User: The target is a bacterial GDP-mannose pyrophosphatase. Where does this 64-residue minibinder sit on it?

Target: MTLLTEEKISGILVYDGCLLKVHRDEVKLPNGKISIREYIHHPGAVVVLPFLEEGDVILERQFRYPASQVFIECPAGKIDPGESPEETARRELLEETGYTCRELRYLGKTHPGIGYTDEIIYLYEGYGLSLQEVNRDDDEFLEIFHVPFEEARQMVLRGEITDAKSVAAILLSYENRRSESGIQGEY

Starting binder: MIERFLRELRSFKGLPDREFFREFRKLRREFKEFMEENGLDYELYRKDLYRLLFKILEEKAKRR

Predicted structure:
């Protein structure tokens, strides 16, 4: 056991909701003392930054009830039981935007709230996009739009995009693309 | 129990893309309704439907 680990002694599911599974555990700290840890178990999610051939990216506008405002986001969704992150990414992209992609490139992962959830969000870029005949008729209220990638980056920098997973996807994509082109400064 | 939906999806393979996706949407709706009517969790089985869908799409792309 490392100096930092905590050991679960007992736990209960204190709220079993339609979305949130809230747990309350007793844990043994490294010094032997008992403490309480409250957390939300989450199956994980993906986010896709989809590139059109012209260099535009596909973004969405969606109202998010907890914060009660419209957010600009990359396409994203929760991982189904037994589904891989790549499978989720392809499914969510198709469901939300109507596009399939030929290639997904993995950007990395983030933990959006390590103080209260075990959620992992897997980040992807999508290439070789093909619009299928159909966006589903929606009881989901999404607005899809396209912007040049540099404009999406500027929207992050200006604070117009504040959704953490979308910020991470856009900025990591920028850093990777800059490194690959050899244009980045030597500083 | 989901096999009949998967067999039906396979039967769409020969349809032109527009008609294929129209039929897929109908099938997905019926599949979801079937799950709800039988107290089953759609999210537990959705991956099986989409795995077949993407396999078919790859096959259709090769025929072009």
């Amino acid at each position: 056991m490392t100096l930092l680990t905590e050991e679960k002694i007992s736990g209960i599911l204190v709220y079993d909701g339609c979305l949130l599974k809230v747990h309350r555990d007793e844990v043994k700290l490294p010094n032997g003392k008992i403490s309480i840890r409250e957390y939300i178990h989450h199956p994980g999610a993906v986010v896709v930054l989809p590139f059109l051939e012209e260099g535009d990216v596909i973004l969405e506008r969606q109202f998010r009830y907890p914060a009660s405002q419209v957010f600009i986001e990359c396409p994203a969704g929760k991982i189904d039981p037994g589904e891989s992150p790549e499978e989720t990414a392809r499914r969510e992209l198709l469901e939300e935007t109507g596009y399939t992609c030929r290639e997904l490139r993995y950007l990395g992962k983030t933990h959006p709230g390590i103080g209260y959830t075990d959620e992992i969000i897997y980040l992807y870029e999508g290439y070789g996009l093909s619009l299928q005949e159909v966006n589903r008729d929606d009881d989901e209220f999404l607005e899809i739009f396209h912007v040049p990638f540099e404009e999406a980056r500027q929207m992050v920098l200006r604070g117009e995009i504040t959704d953490a997973k979308s910020v991470a996807a856009i900025l990591l994509s920028y850093e990777n693309r800059r490194s690959e082109s050899g244009i980045q400064g030597e500083y | 129990m989901i096999e009949r939906f998967l067999r039906e999806l396979r039967s769409f393979k020969g349809l032109p893309d527009r008609e294929f996706f129209r039929e897929f949407r109908k099938l997905r709706r019926e599949f979801k309704e079937f799950m709800e009517e039988n107290g089953l969790d759609y999210e537990l089985y959705r991956k099986d439907l989409y795995r077949l869908l993407f396999k078919i799409l790859e096959e259709k792309a090769k025929r072009r």

Expert: Its third helix lies against the target's Asp80 to Glu83 loop and the helix carrying Glu87 to Glu95. Its second helix meets the target loop around Gln132 to Val134. All structures and outcomes here are computed, with nothing measured in an assay.

User: Binder Lys47 and Arg51 hydrogen-bond to the backbone of target Pro81 and Gly82 respectively, and Arg51 pairs with target Glu87. With isoleucine in place of Lys47 and phenylalanine in place of Arg51, does the binder become less sticky?

Expert: Yes, it is predicted to be far less sticky, with no reliable pose. Neither hydrophobic side chain can supply those polar bonds, which probably matters.

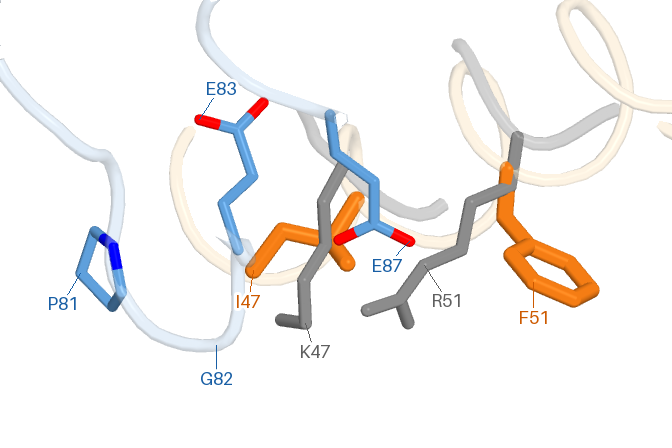
Isoleucine in place of Lys47 and phenylalanine in place of Arg51, old side chains gray and new orange, with target Pro81, Gly82 and Glu87 blue. In every panel, a dashed line is a polar contact in that particular model; a bond that most other predictions lack is treated as absent in the text.

User: Binder Arg25 rests on target Val134, while Arg46 forms salt bridges with target Asp80 and Glu95. How does lysine in place of each fare against the start?

Expert: It fares worse in the prediction. Lys46 keeps both bridges and Lys25 only grazes target Arg136, while binder Leu44 loses its packing and Lys47 its hydrogen bond at target Pro81. The binder may sit differently against that loop.

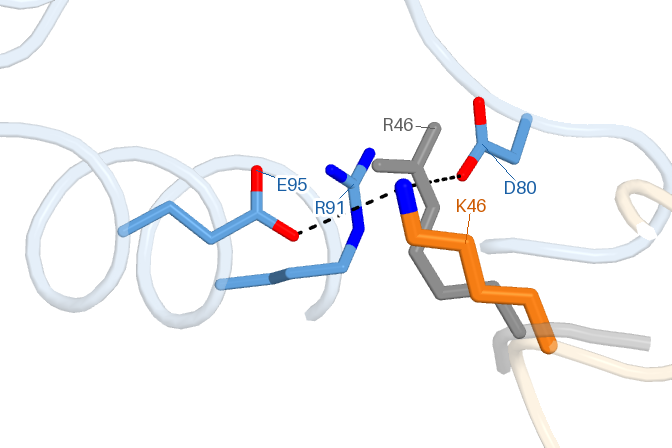
Lysine in place of Arg46, beside target Asp80, Arg91 and Glu95.

User: Binder Tyr50 lies against target Arg91 and hydrogen-bonds to Glu95; binder Phe54 covers target Arg90, Arg91 and Leu94. Does tryptophan in place of Tyr50, with leucine in place of Phe54, enhance binding?

Expert: No, predicted binding drops sharply, leaving the placement uncertain. A bulkier ring at 50 and no ring at 54 may fit this helix poorly.

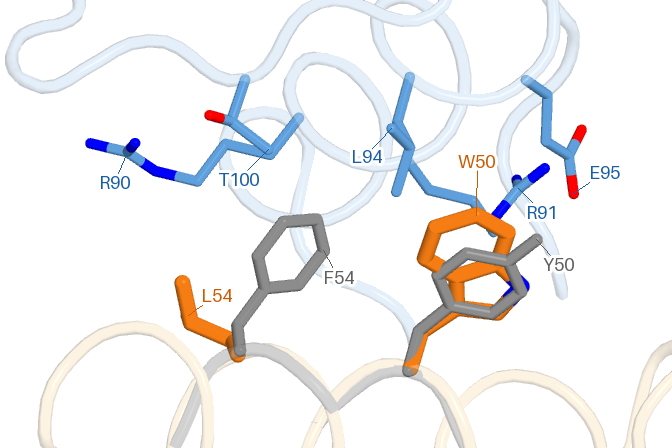
Tryptophan in place of Tyr50 and leucine in place of Phe54, overlaid on the earlier pose near target Arg91, Leu94 and Glu95.

User: With leucine in place of Tyr50 and lysine in place of Arg51, the partners of target Glu95 and Glu87, is the binder less sticky?

Expert: Yes, far less by prediction, and no dependable pose emerges. Leucine lacks the ring and hydroxyl, and lysine offers fewer hydrogen bonds than arginine; either could contribute.

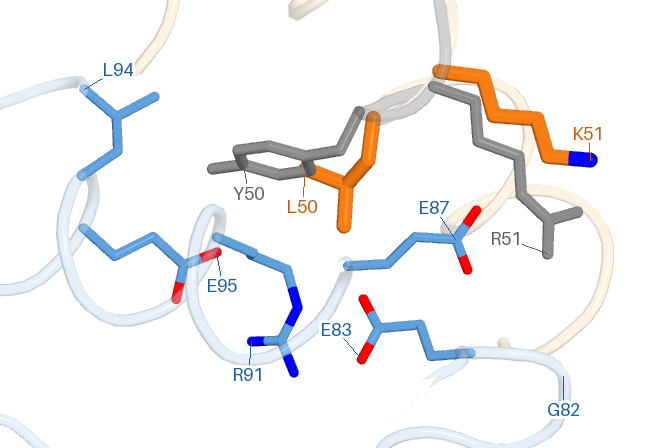
Leucine in place of Tyr50 and lysine in place of Arg51, near target Gly82, Glu87 and Glu95.

User: Binder Glu43 pairs with target Lys78 but sits near the like-charged Asp80. How does aspartate in place of Glu43 fare, with lysine in place of Tyr50, which leans on target Arg91?

Expert: It is predicted to fare far worse, without a clear docking position. Lysine may be repelled by that arginine, though the swaps cannot be separated.

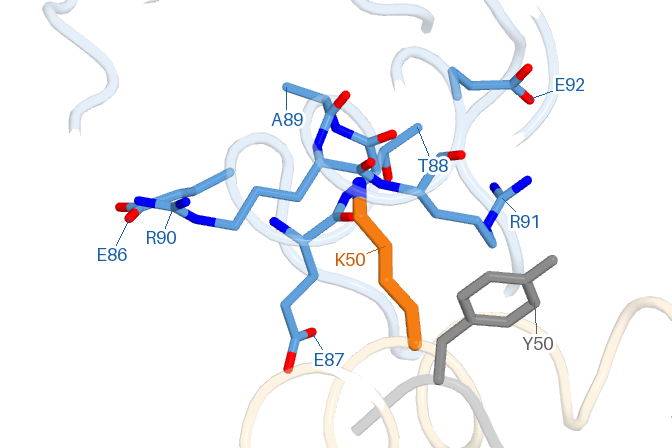
Lysine in place of Tyr50, overlaid on the earlier pose near target Glu87, Arg90 and Arg91.

User: Does lysine in place of Arg25, at target Val134, with threonine in place of Tyr50, at target Arg91 and Glu95, enhance binding?

Expert: No, it greatly reduces computed binding, and the contacts are unresolved. Threonine has a hydroxyl but is probably too short to stand in for tyrosine.

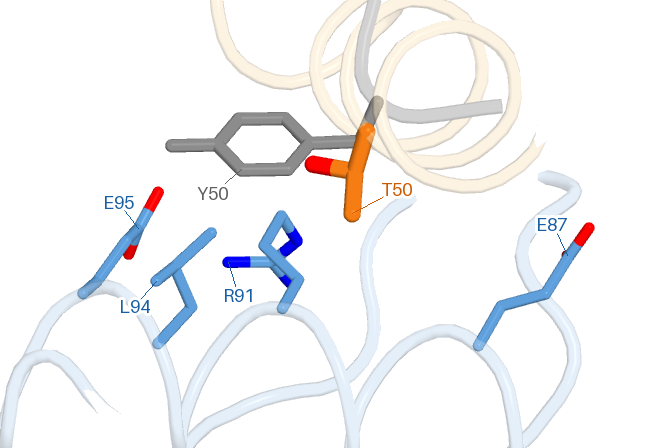
Threonine in place of Tyr50, overlaid on the earlier pose near target Arg91 and Glu95.

User: At those same contacts, do proline in place of Arg25 and alanine in place of Tyr50 make the binder less sticky?

Expert: Yes, it is expected to be much less sticky, with no trustworthy pose. Proline may distort the second helix, while alanine removes the ring's packing surface.

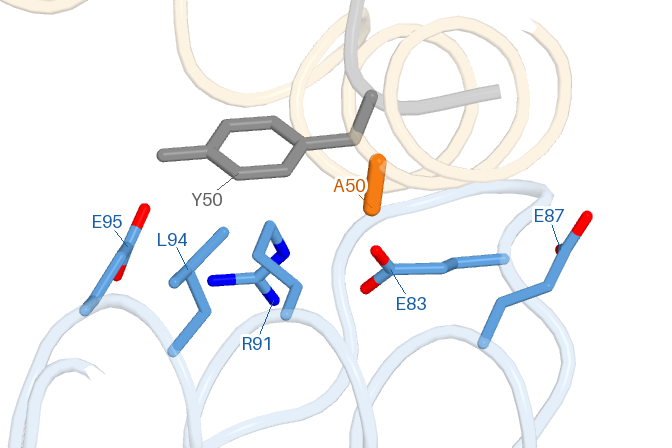
Alanine in place of Tyr50, overlaid on the earlier pose near target Arg91, Leu94 and Glu95.

User: Binder Tyr50 and Phe54 both touch target Arg91. How does the variant with aspartate in place of Tyr50 and glutamine in place of Phe54 fare?

Expert: Far worse in the prediction, which cannot place it reliably. These smaller polar groups likely cover the target helix poorly, and aspartate may repel target Glu95.

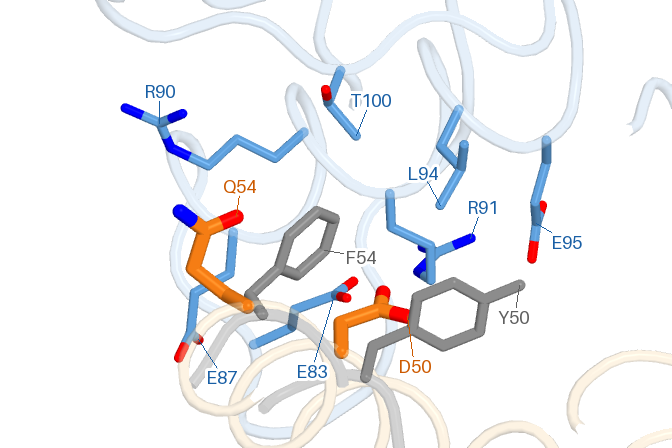
Aspartate in place of Tyr50 and glutamine in place of Phe54, overlaid on the earlier pose near target Arg91, Leu94 and Glu95.

User: Binder Phe21 touches target Gln132. Does methionine in place of Phe21 enhance binding, with glycine in place of Arg46, the partner of target Asp80 and Glu95?

Expert: No, modelled binding falls steeply, and no pose is convincing. Glycine cannot form those salt bridges and may loosen the helix; methionine's own effect is unclear.

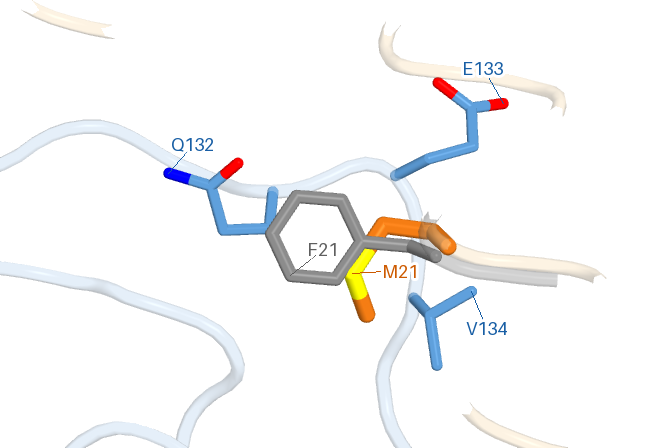
Methionine in place of Phe21, overlaid on the earlier pose near target Gln132, Glu133 and Val134.

User: At the same contacts, with isoleucine in place of Phe21 and proline in place of Arg46, is the binder less sticky?

Expert: Yes, it is predicted to be far less sticky, its position uncertain. Proline removes the positive charge and could kink the third helix.

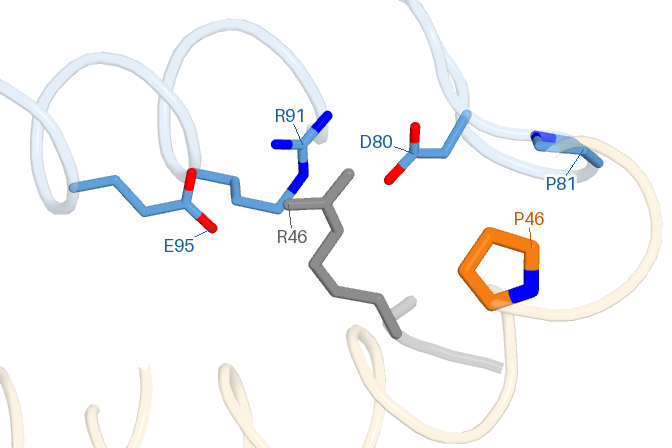
Proline in place of Arg46, near target Asp80, Arg91 and Glu95.

User: Binder Arg18 pairs with target Glu133. How does lysine in place of Arg18 fare, with arginine in place of Phe54, the ring over target Leu94?

Expert: It is computed to fare far worse, with no settled pose. Position 54 also faces target Arg90 and Arg91, so charge repulsion is plausible.

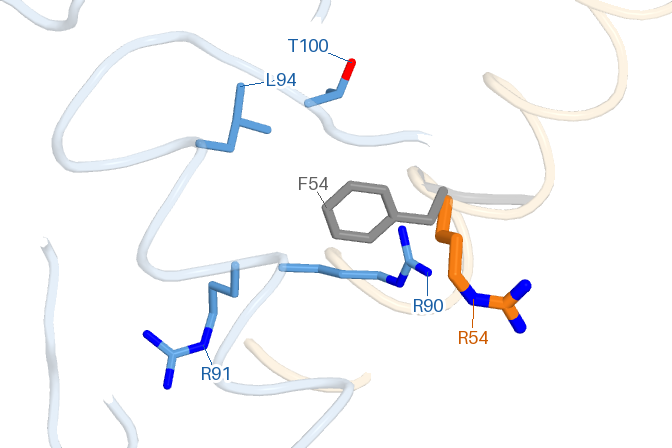
Arginine in place of Phe54, overlaid on the earlier pose near target Arg90, Arg91 and Leu94.

User: Does methionine in place of Phe21, at target Gln132, with lysine in place of Glu43, near target Lys78 and Asp80, enhance binding?

Expert: Yes, it enhances predicted binding, and both swaps carry forward in the best design so far. Met21 touches target Gln132 and Glu133, and Lys43 rests against target Asp80. The bridge to target Lys78 goes, as does binder Lys47's hydrogen bond to target Pro81. Flexible packing by methionine, relief of repulsion at Asp80, or both may outweigh those losses.

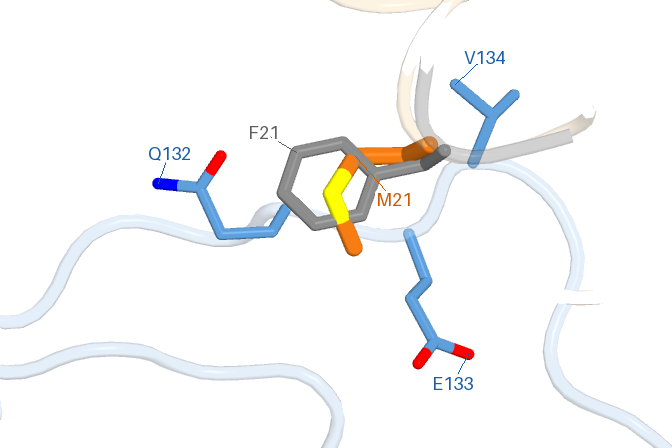
Methionine in place of Phe21, beside target Gln132, Glu133 and Val134.

User: Binder Leu44 sits on target Pro81, and Tyr50 hydrogen-bonds to target Glu95. With isoleucine in place of Leu44 and phenylalanine in place of Tyr50, is this new design less sticky?

Expert: Yes, less sticky in the prediction. Phe50 still lies against target Arg91 and Glu95 but lacks the hydrogen bond. Ile44 hardly reaches target Pro81, and binder Lys43 leaves target Asp80. The ring seems enough to keep the pose, while the hydroxyl, leucine's shape or both likely add grip.

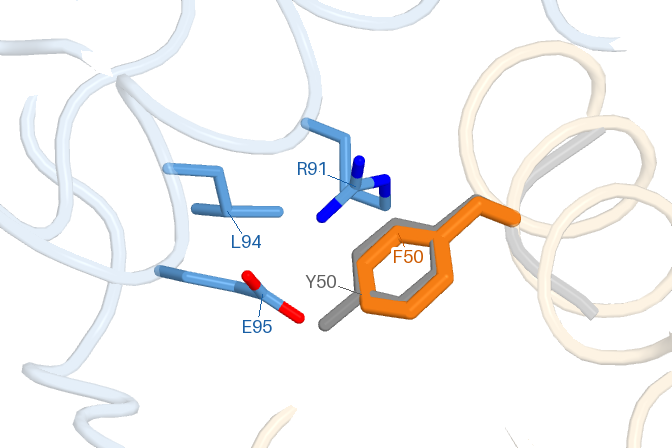
Phenylalanine in place of Tyr50, beside target Arg91, Leu94 and Glu95.

User: Binder Arg46 and Tyr50 both engage target Arg91 and Glu95. How do asparagine in place of Arg46 and glutamine in place of Tyr50 fare against the best design so far?

Expert: They are predicted to fare far worse, giving no credible placement. Neutral amides probably replace neither the charge nor the ring.

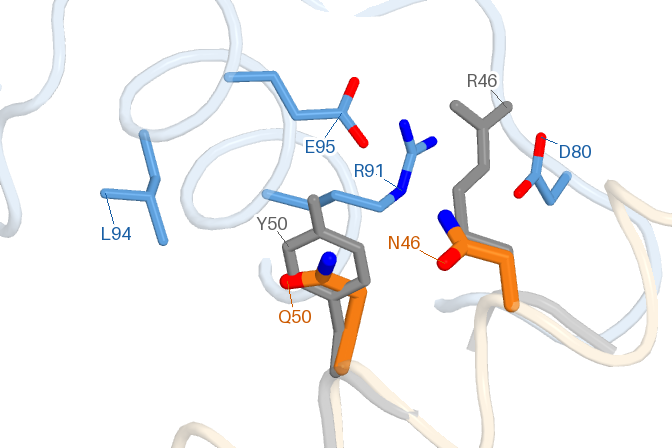
Asparagine in place of Arg46 and glutamine in place of Tyr50, overlaid on the earlier pose near target Asp80, Arg91 and Glu95.

User: Binder Arg25 now pairs with target Glu133, and Leu57 just brushes target Thr100 and Gln132. Does glycine in place of Arg25, with methionine in place of Leu57, enhance binding?

Expert: Yes, modelled binding improves, and both swaps join the best design so far. Met57 nestles against target Thr100 and Gln132, while Gly25 only skims target Val134. Binder Arg18 takes over the bridge to target Glu133 and Met21 gains target Val134, though Lys43 loses target Asp80. Methionine's reach, the room left by glycine, or both may help the target loop fit.

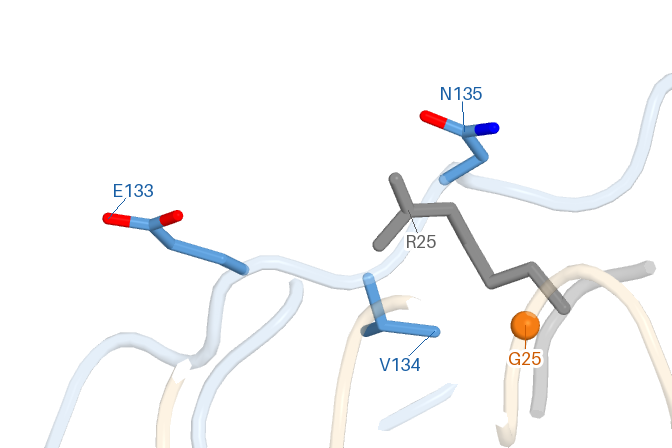
Glycine in place of Arg25, near target Glu133, Val134 and Asn135.

User: With lysine in place of Arg18, that partner of target Glu133, and alanine in place of Arg63, which has no lasting target contact, is the binder less sticky?

Expert: No, it is predicted to be about equally sticky, and neither swap is kept. Lys18 preserves the bridge and Ala63 remains uninvolved, so a positive charge seems sufficient at 18.

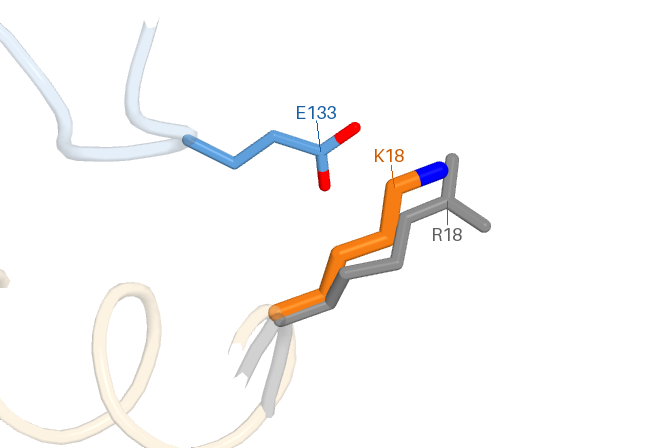
Lysine in place of Arg18, beside target Glu133.

User: Binder Arg22 holds target Glu133 through a salt bridge and a bond between backbones. How does aspartate in place of Arg22 fare, with proline in place of Arg46, which bridges target Asp80 and Glu95?

Expert: Far worse by prediction, with the pose unresolved. Aspartate may repel Glu133, while proline gives up the bridges and probably strains the helix.

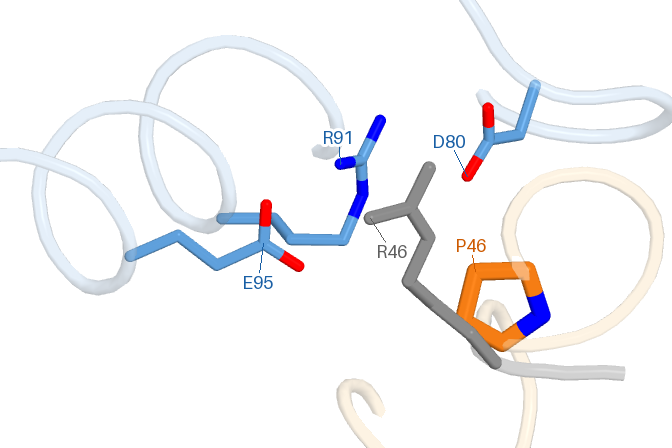
Proline in place of Arg46, near target Asp80, Arg91 and Glu95.

User: Which design is best overall?

Expert: The one with methionine in place of Phe21 and Leu57, glycine in place of Arg25 and lysine in place of Glu43. It is predicted to bind far better than the start, with a confidently modelled interface.

Final binder: MIERFLRELRSFKGLPDREFMREFGKLRREFKEFMEENGLDYKLYRKDLYRLLFKIMEEKAKRR

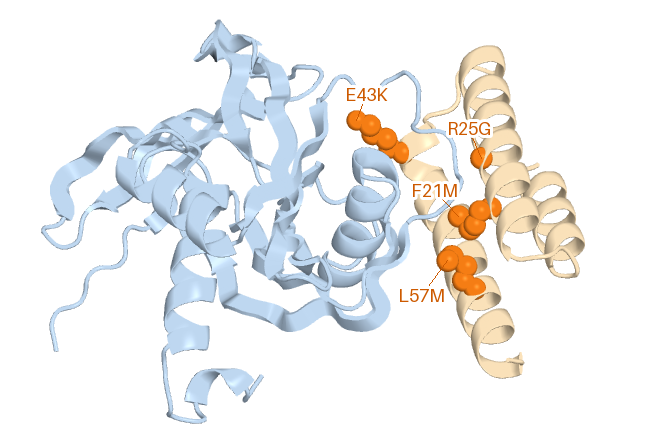
The final complex, target pale blue and binder pale orange, with side chains that differ from the start as orange spheres.

User: What does this target want from a binder?

Expert: The predictions favor a third helix with arginine at 46 for target Asp80 and Glu95, tyrosine at 50 for target Arg91 and Glu95, and phenylalanine at 54 over target Arg90, Arg91 and Leu94. Binder Leu44, Lys47 and Arg51 hold the target loop at Pro81 and Gly82, with Arg51 also reaching target Glu87.

Around that core, they favor methionines at 21 and 57 near target Gln132, and positive side chains at 18 and 22 for target Glu133 and at 32 for target Asp137 and Asp139. Lysine at 43 and glycine at 25 each arrive with a methionine, so no single swap earns the credit. With the same caution about paired swaps, the predictions argue against losing or enlarging the ring at 50, losing the ring at 54, making 47 and 51 hydrophobic, or putting neutral or helix-breaking residues at 46.